A helical minibinder against a DUF4864 protein

The starting design was a minibinder of 87 residues that rested its second and third helices against a DUF4864 domain-containing protein from Phyllobacteriaceae. All structures and binding outcomes described here were computed, not measured.

Target sequence: MRSIPAALMSLPFIAGAAFAGEAEVRAAQGTIEAQIGAFRGGDNAAAYGHAAPSIKRIFPTLESFMGMVTGAYQPVYRPRSFAFGKAQEAGSAIAQQVMIVGPDGRDYEALYTLELQPDGRYRITGVSLKASNALSM

Starting design: MAEEFLRYARELLEALEENEDFEVYRPAFRYLLRRLRKAFRGGNGSEAREVIREFRAFLEEIMETAGLSEEQRELAEALERALREEA

This is the structural model for those sequences.
Amino acid sequence: MRSIPAALMSLPFIAGAAFAGEAEVRAAQGTIEAQIGAFRGGDNAAAYGHAAPSIKRIFPTLESFMGMVTGAYQPVYRPRSFAFGKAQEAGSAIAQQVMIVGPDGRDYEALYTLELQPDGRYRITGVSLKASNALSM
Amino acid sequence: MAEEFLRYARELLEALEENEDFEVYRPAFRYLLRRLRKAFRGGNGSEAREVIREFRAFLEEIMETAGLSEEQRELAEALERALREEA
């Protein structure tokens, strides 16, 4: 058995990508905005609805999903502000950078991955999260 | 026993440090690992069973979706089996 080459797996774009289409990026951004808006409005069931089936298989109840969000993703649960950065599209997937000011006032860089669903909507498959100033004072 | 698969989970997390496809799963992995440690320290069997189920589902998803190297996949499979046997 052979590993997939690291260079192929580590490309900054999702494999096979060109620049993302504007309509597709706006739809993916719409999903992210709707999820954050749902968290802010206390509609956690609506926020859960924006998670992809793969996330729901891991966290199959609203309670388990919200435990993970509040336990691991506080900056995206209650951001003070956020702004979209770069986006990349490959096939039915989009990777969207989101710059976040967390509830602690710190800056975070998030990368959301989203997948186009059979119903034509994007749902969130994953979120990376890094503090922008790793050695924050 | 809890020490054993907690070590496997830590080894897998370290082996995944260079895997950029895994970065979107890393916060959830750390969360599940923290919950598992807490449940075993507290002797909470109900919580431990729930976390084991979620962790096994998580491992299945990353084995299908993250670009795991052969070594990373072998560790993930070993951890999944250990969690299955522990439950």

Helix 2 ran from a target strand to a target helix. At one end, Val24 lay against target Gly126, Val127 and Ser128, making backbone hydrogen bonds with target Val127 and Tyr73. Further along, Tyr31 covered target Gly67, Met68, Gly71 and Ala72. Helix 3 gathered around target Ile58 and Phe59, with Glu61 forming a salt bridge to target Arg57. Each step made replacements in the best design so far, called the parent sequence. Residues belong to the binder unless labeled as the target's.

The first step was Glu54Gln, in helix 3, where the glutamate lay against target Phe59. The variant scored level with the parent sequence and was not kept. Glutamine retained that contact and also reached target Ile58, suggesting that the negative charge mattered little here.

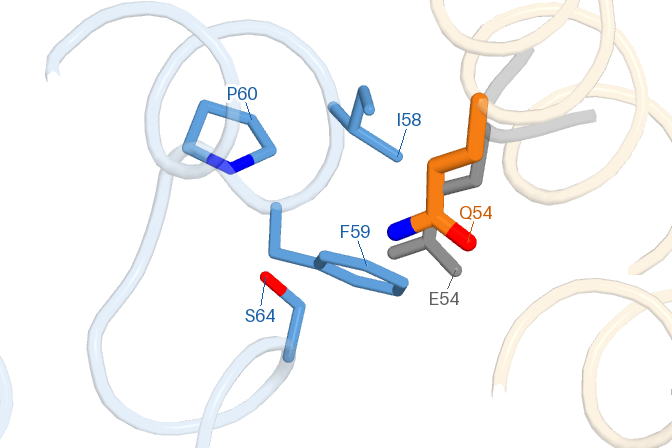
Glu54Gln near target Ile58 and Phe59, with the old side chain gray, the new one orange and target residues blue. Each close-up shows one of several predicted models, with close polar atoms joined by dashes; the text goes by what most predictions agree on, which may be fewer bonds.

Next came Glu20Tyr, Val24Phe and Pro27Trp, all in helix 2. Glu20 had no lasting contact, Val24 sat on the target strand, and Pro27 leaned on target Tyr73. The combination was computed to be strongly unfavorable, and no reliable pose emerged. The bulky rings may have crowded the close approach to the strand, though none could be blamed individually.

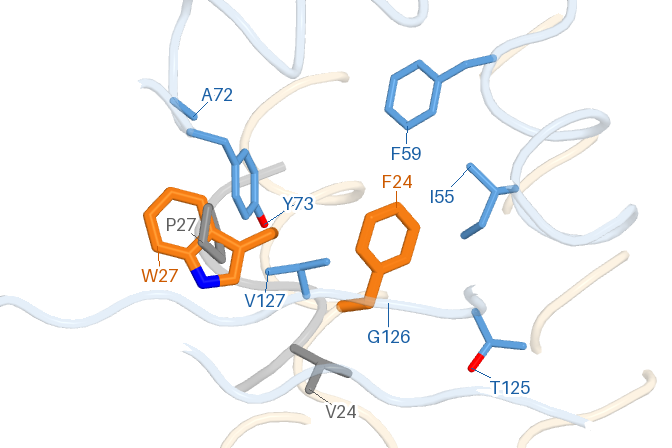
Val24Phe and Pro27Trp with target Tyr73, Gly126 and Val127.

Step three combined Pro27Ile, Leu32Tyr and Glu61Arg. The old residues touched target Tyr73, Phe59, and Ser54, Arg57 and Ile58, respectively. This design scored far below the parent sequence and could not be placed with confidence. Repulsion between Arg61 and target Arg57 was one possible cause, but both helix 2 replacements also altered nonpolar contacts.

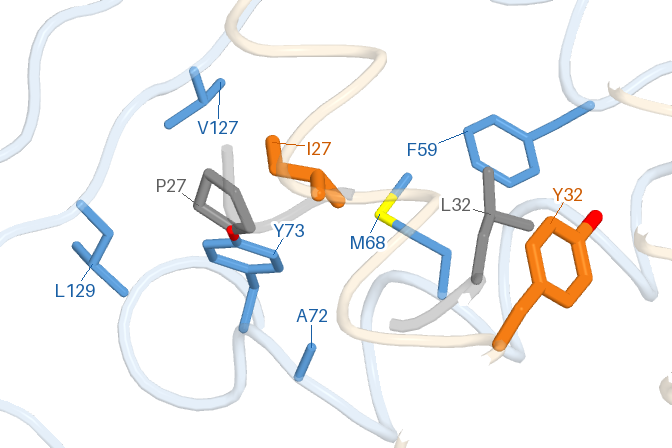
Pro27Ile and Leu32Tyr among target Phe59, Met68 and Tyr73.

Glu61Val was then tried alone, removing the glutamate that paired with target Arg57 and lay across target Ser54 and Ile58. The result was expected to be a stronger binder and became the parent sequence. Valine kept the packing on target Ser54 and Ile58, while Glu60 and Glu64 took over the pairing with target Arg57. Ala28 gained contact with target Met68, and Ala57 lost its contact with target Ile58. A compact hydrocarbon probably suited the isoleucine better, with neighboring acids still available to satisfy the arginine.

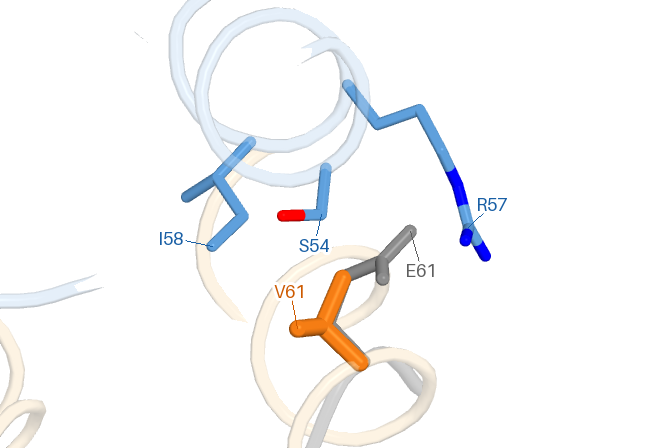
Glu61Val beside target Ser54, Arg57 and Ile58.

The fifth step made Tyr31Met, Arg34Ser and Phe58Leu. Tyr31 and Arg34 hydrogen-bonded to the backbone of target Gly67 and Gly71, respectively, and Phe58 rested on target Ile58. The set was computed to be neutral and was left behind. Both hydrogen bonds disappeared, but methionine still covered target Met68, Gly71 and Ala72, and leucine still met target Ile58. The hydrogen bonds therefore seemed dispensable, unless gains elsewhere masked their loss.

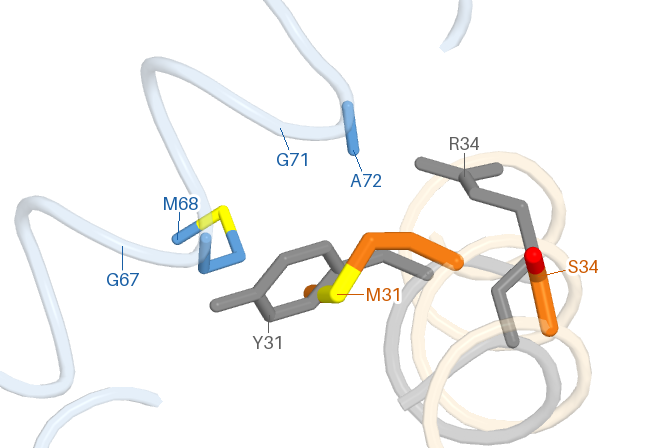
Tyr31Met and Arg34Ser along target Gly67, Met68, Gly71 and Ala72.

Glu18Arg, Asp21Pro and Val61Thr followed. Glu18 was in a loop without steady contacts, Asp21 touched target Pro5, and Val61 packed against target Ser54 and Ile58. A much weaker binder was predicted. Pro21 made no contact, Thr61 kept only target Ile58, and the Glu60 salt bridge was lost. A hydroxyl may have suited position 61 less well than a methyl, or the proline may have disturbed the start of helix 2.

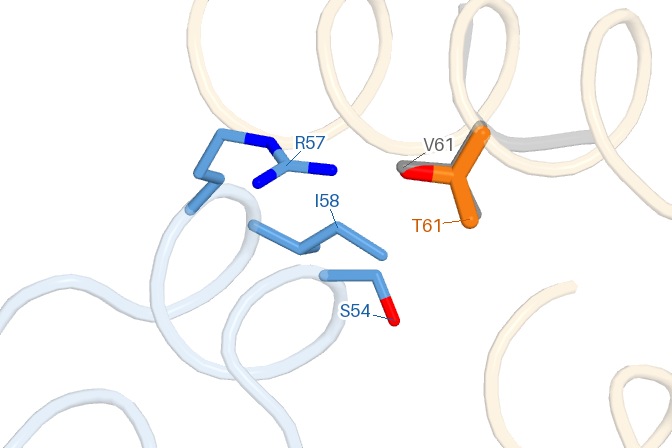
Val61Thr next to target Ser54, Arg57 and Ile58.

In step seven, Tyr31Ile changed the residue covering target Gly67 through Ala72, while Phe58Tyr and Val61Ser changed side chains resting on target Ile58. The variant scored far lower than the parent sequence, with no dependable binding mode. New hydroxyls around a nonpolar target residue could have been costly, as could the shorter reach of Ile31.

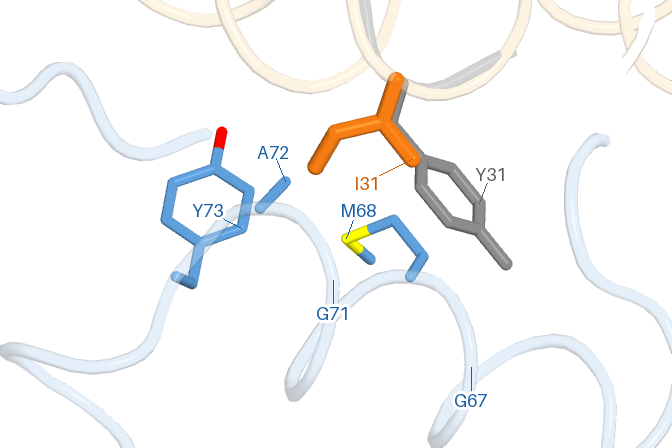
Tyr31Ile, overlaid on the parent's pose, with target Gly67, Met68, Gly71 and Ala72.

Glu64Arg reversed the charge of a helix 3 residue that formed a salt bridge with target Arg57. Predicted binding was essentially unchanged, and the parent sequence stayed. Arg64 now sat near a like charge, and the Glu60 bridge vanished too. These pairings apparently contributed little, perhaps because water screened them.

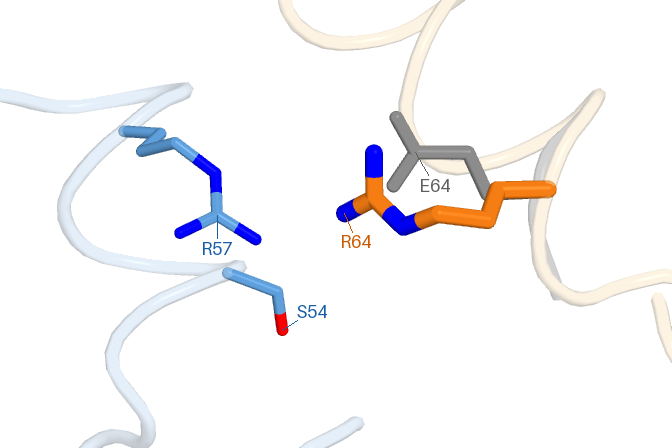
Glu64Arg with target Ser54 and Arg57.

Step nine brought together Tyr31Leu, Glu54Asp and Glu64Ile, at positions facing the target helix around Met68, target Phe59 and target Arg57, respectively. Together they were computed to be highly unfavorable, and the pose was uncertain. Since Glu64Arg had been tolerated, the lost salt bridge seemed a less likely explanation than the shortened side chains at 31 and 54.

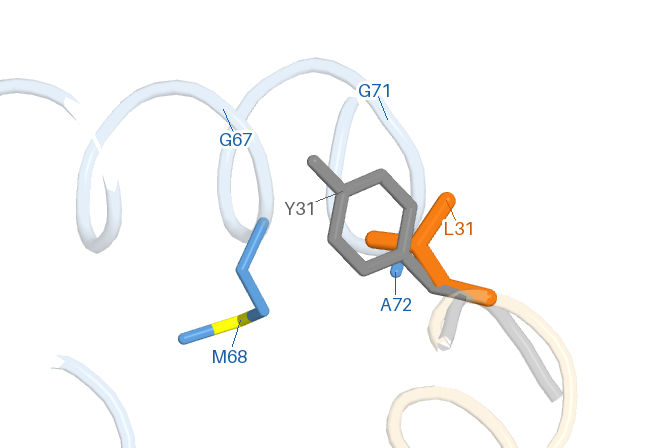
Tyr31Leu, superimposed on the parent's pose, with target Gly67, Met68, Gly71 and Ala72.

The tenth step comprised Glu20Tyr, Val24Met and Arg34Glu. Glu20 grazed target Pro5, Val24 lay on the strand, and Arg34 bonded to the backbone of target Gly71. This design was expected to be a weaker binder. Tyr20 only brushed target Leu111, and Glu34 made no steady contact. Met24 preserved the backbone hydrogen bonds but traded target Ser128 for Thr113. A longer side chain may have fitted the strand less neatly, although its effect was not isolated.

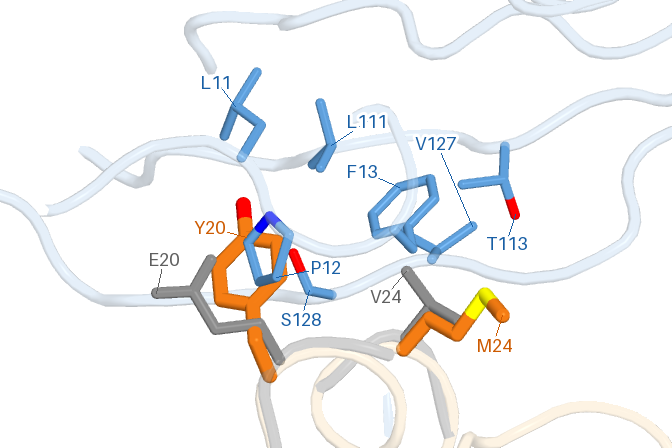
Val24Met and Glu20Tyr near target Leu111, Thr113, Val127 and Ser128.

Glu20Lys and Asp21Ser next removed the acids near target Pro5, and Leu32Phe enlarged a residue resting on target Phe59. The variant scored below the parent sequence. Positions 20 and 21 lost contact, while Phe32 reached both target Ile58 and Phe59. Ala28 parted from target Met68 and the Glu60 bridge opened, so the larger ring may have shifted the neighboring packing.

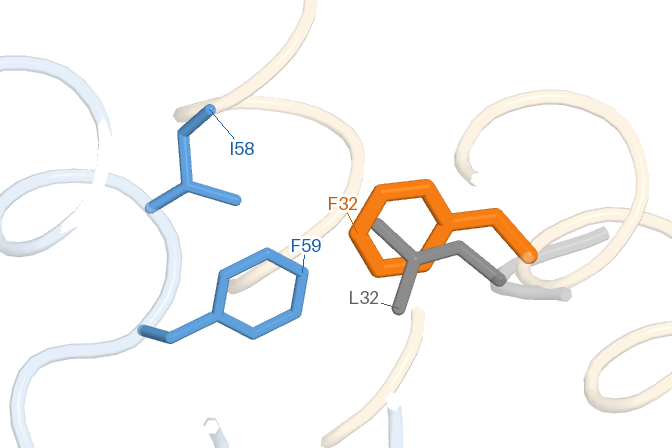
Leu32Phe against target Ile58 and Phe59.

Step twelve introduced Glu18Gln in the free loop, Asp21Tyr beside target Pro5, and Pro27Gly against target Tyr73. The change was computed to be unfavorable. Gln18 and Tyr21 found no steady partner, and Gly27 only skimmed target Ala72 and Tyr73. Val24 lost its backbone hydrogen bonds, despite new bonds from Glu23 to target Ser128 and from Ala28 to target Tyr73. This end of helix 2 seemed to have settled differently, possibly loosened by the glycine.

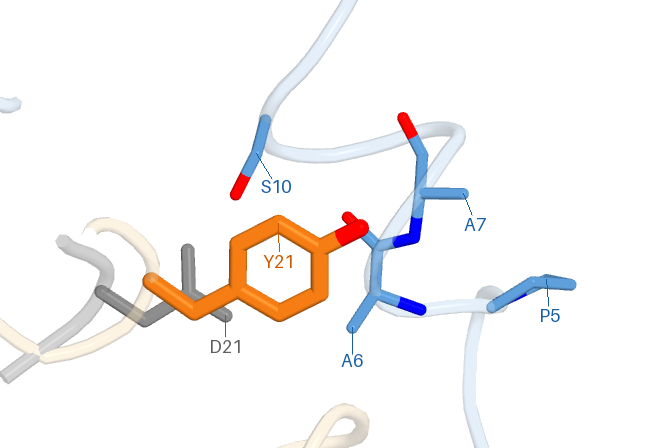
Asp21Tyr near target Pro5, Ala6, Ala7 and Ser10.

Pro27Asn then changed that same neighbor of target Tyr73 by itself. It scored about the same as the parent sequence and was not adopted. Asparagine kept the tyrosine contact and hydrogen-bonded to the backbone of target Leu129, while Val24 lost its bond to target Tyr73. The gain and loss may have canceled, and proline was evidently not essential in the model.

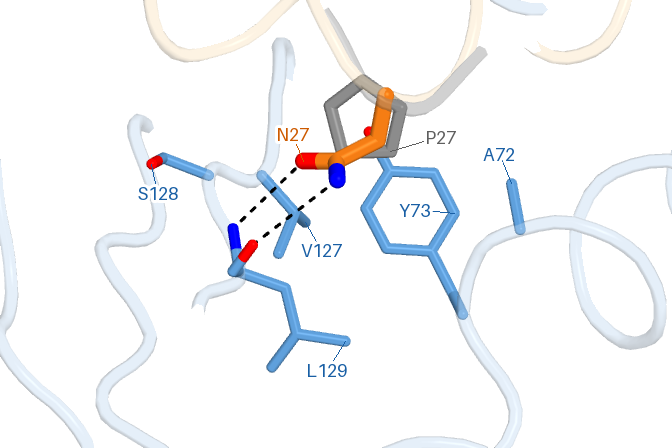
Pro27Asn with target Tyr73, Val127 and Leu129.

Step fourteen joined Glu20Trp, at the fringe near target Pro5, with Pro27Ala and Phe58Ile, whose old side chains met target Tyr73 and Ile58. A far weaker binder was expected, and no convincing pose was found. Alanine offered less packing surface, and isoleucine branches close to the helix backbone, but without contacts to inspect the cause remained open.

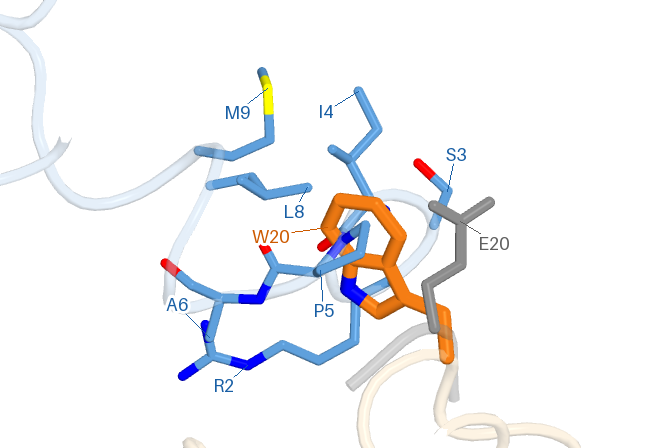
Glu20Trp, laid onto the parent's pose, near target Ile4, Pro5 and Leu8.

Leu32Met and Glu54Asp then altered residues touching target Phe59, alongside Phe58Val at target Ile58. The design fell far below the parent sequence in score. Met32 and Val58 kept their partners, but Asp54 left target Phe59 and only grazed target Ile58, and Val61 lost target Ser54. Shortening both helix 3 side chains probably thinned the packing over this nonpolar patch.

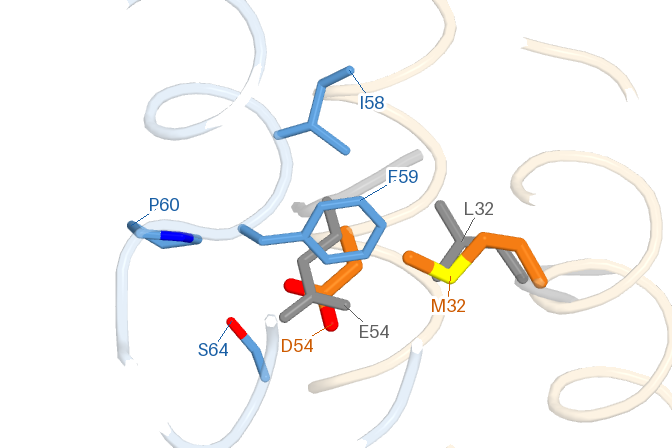
Glu54Asp and Leu32Met around target Ile58 and Phe59.

Glu14Lys reversed a charge in helix 1, where the glutamate had no persistent target contact. It was computed to make no real difference and was not retained. Lysine made no contact either, as befitted a position away from the interface.

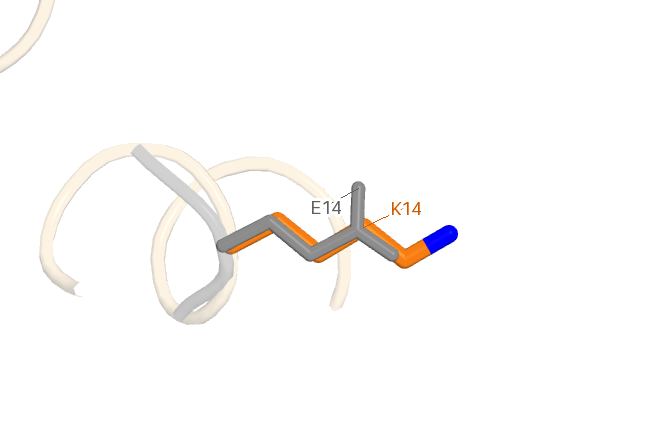
Glu14Lys, with no target residue close enough to be drawn.

Step seventeen made Glu54Val, Phe58Trp and Glu64Asp along helix 3, opposite target Phe59, Ile58 and Arg57, respectively. This set was computed to be very unfavorable and gave no trustworthy pose. Valine may have been too short at 54, or tryptophan too bulky at 58.

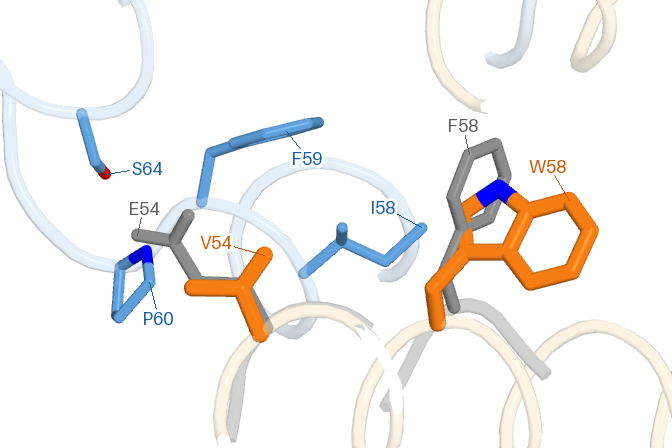
Glu54Val and Phe58Trp with target Ile58, Phe59 and Pro60.

Arg10Glu, Phe58Leu and Thr65Arg came next. Neither Arg10, in helix 1, nor Thr65, in helix 3, had a steady contact, while Phe58 lay on target Ile58. The variant scored above the parent sequence and replaced it, with all three replacements carried forward. Arg65 formed a salt bridge to target Glu115, Leu58 kept its partner, and Glu10 remained free. Ala57 regained target Ile58, as in the earlier leucine variant, while Ala28 lost target Met68. The new bridge was a plausible source of the gain, but was never tested separately.

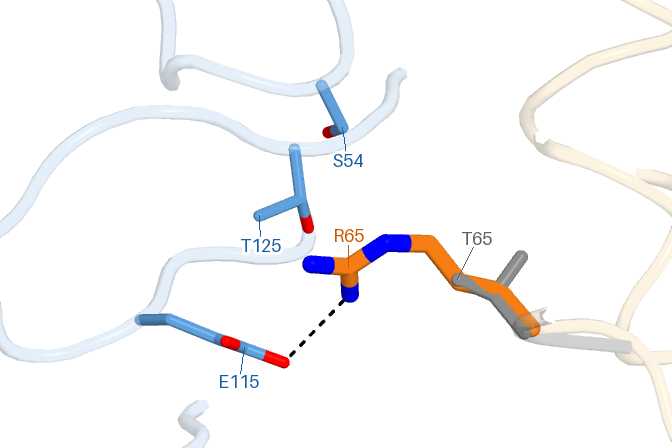
Thr65Arg with target Ser54, Glu115 and Thr125.

Step nineteen made Ala28Ile, Arg30Lys and Met63Leu. Ala28 touched target Phe59, and the others had no steady contacts. The design was expected to be neither a stronger nor a weaker binder and was not kept. Ile28 reached target Met68 and Tyr73 as well as Phe59, while Lys30 and Leu63 stayed clear. The contacts did not explain why this extra packing brought no benefit.

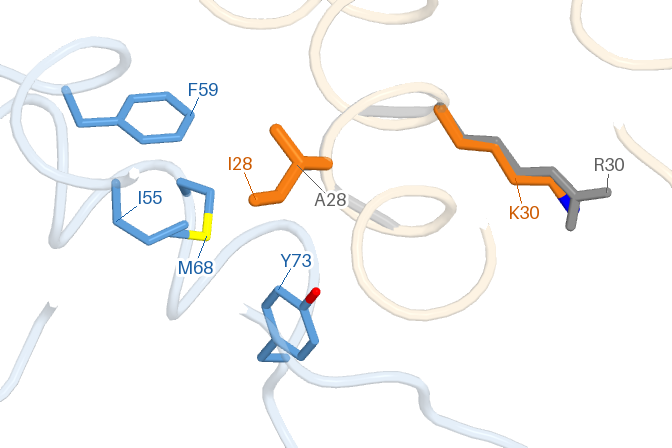
Ala28Ile and Arg30Lys, with the old binder laid onto the new pose, near target Phe59, Met68 and Tyr73.

The best design overall carried Arg10Glu, Phe58Leu, Glu61Val and Thr65Arg. It had a confidently modeled interface and was expected to be a much stronger binder than the starting design.

Final design: MAEEFLRYAEELLEALEENEDFEVYRPAFRYLLRRLRKAFRGGNGSEAREVIREFRALLEVIMERAGLSEEQRELAEALERALREEA

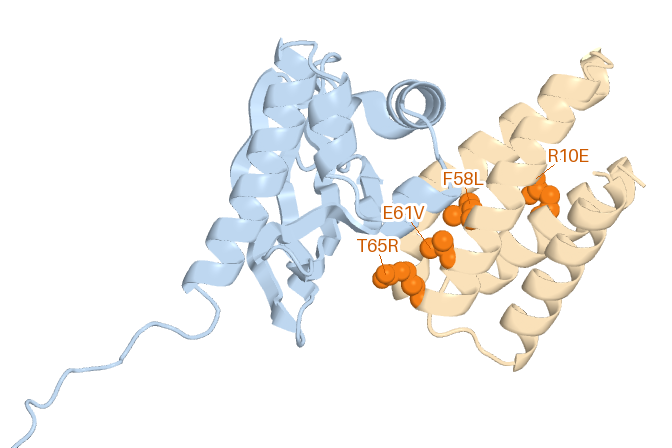
The final complex, with the target pale blue, the binder pale orange and side chains that differ from the start as orange spheres.

For this target, the predictions favored close nonpolar packing around target Ile58 and Phe59: valine at 61, the one improvement isolated by a single replacement, leucine or phenylalanine at 58, leucine at 32, and a side chain as long as glutamate or glutamine at 54. On helix 2 they favored compact Val24 with its backbone bonded to the target strand, proline or asparagine at 27, and tyrosine or methionine at 31. Arg65 facing target Glu115 belonged to the best design, whereas the salt bridges to target Arg57 appeared optional.

The predictions argued against larger residues at 24, shorter ones at 54, polar ones at 61, branched aliphatic ones at 31, and tyrosine, tryptophan, valine or isoleucine at 58. Variants that changed Glu20, Asp21 or Leu32 also consistently scored lower. These warnings came from combined replacements, so they applied more firmly to the combinations than to any one residue.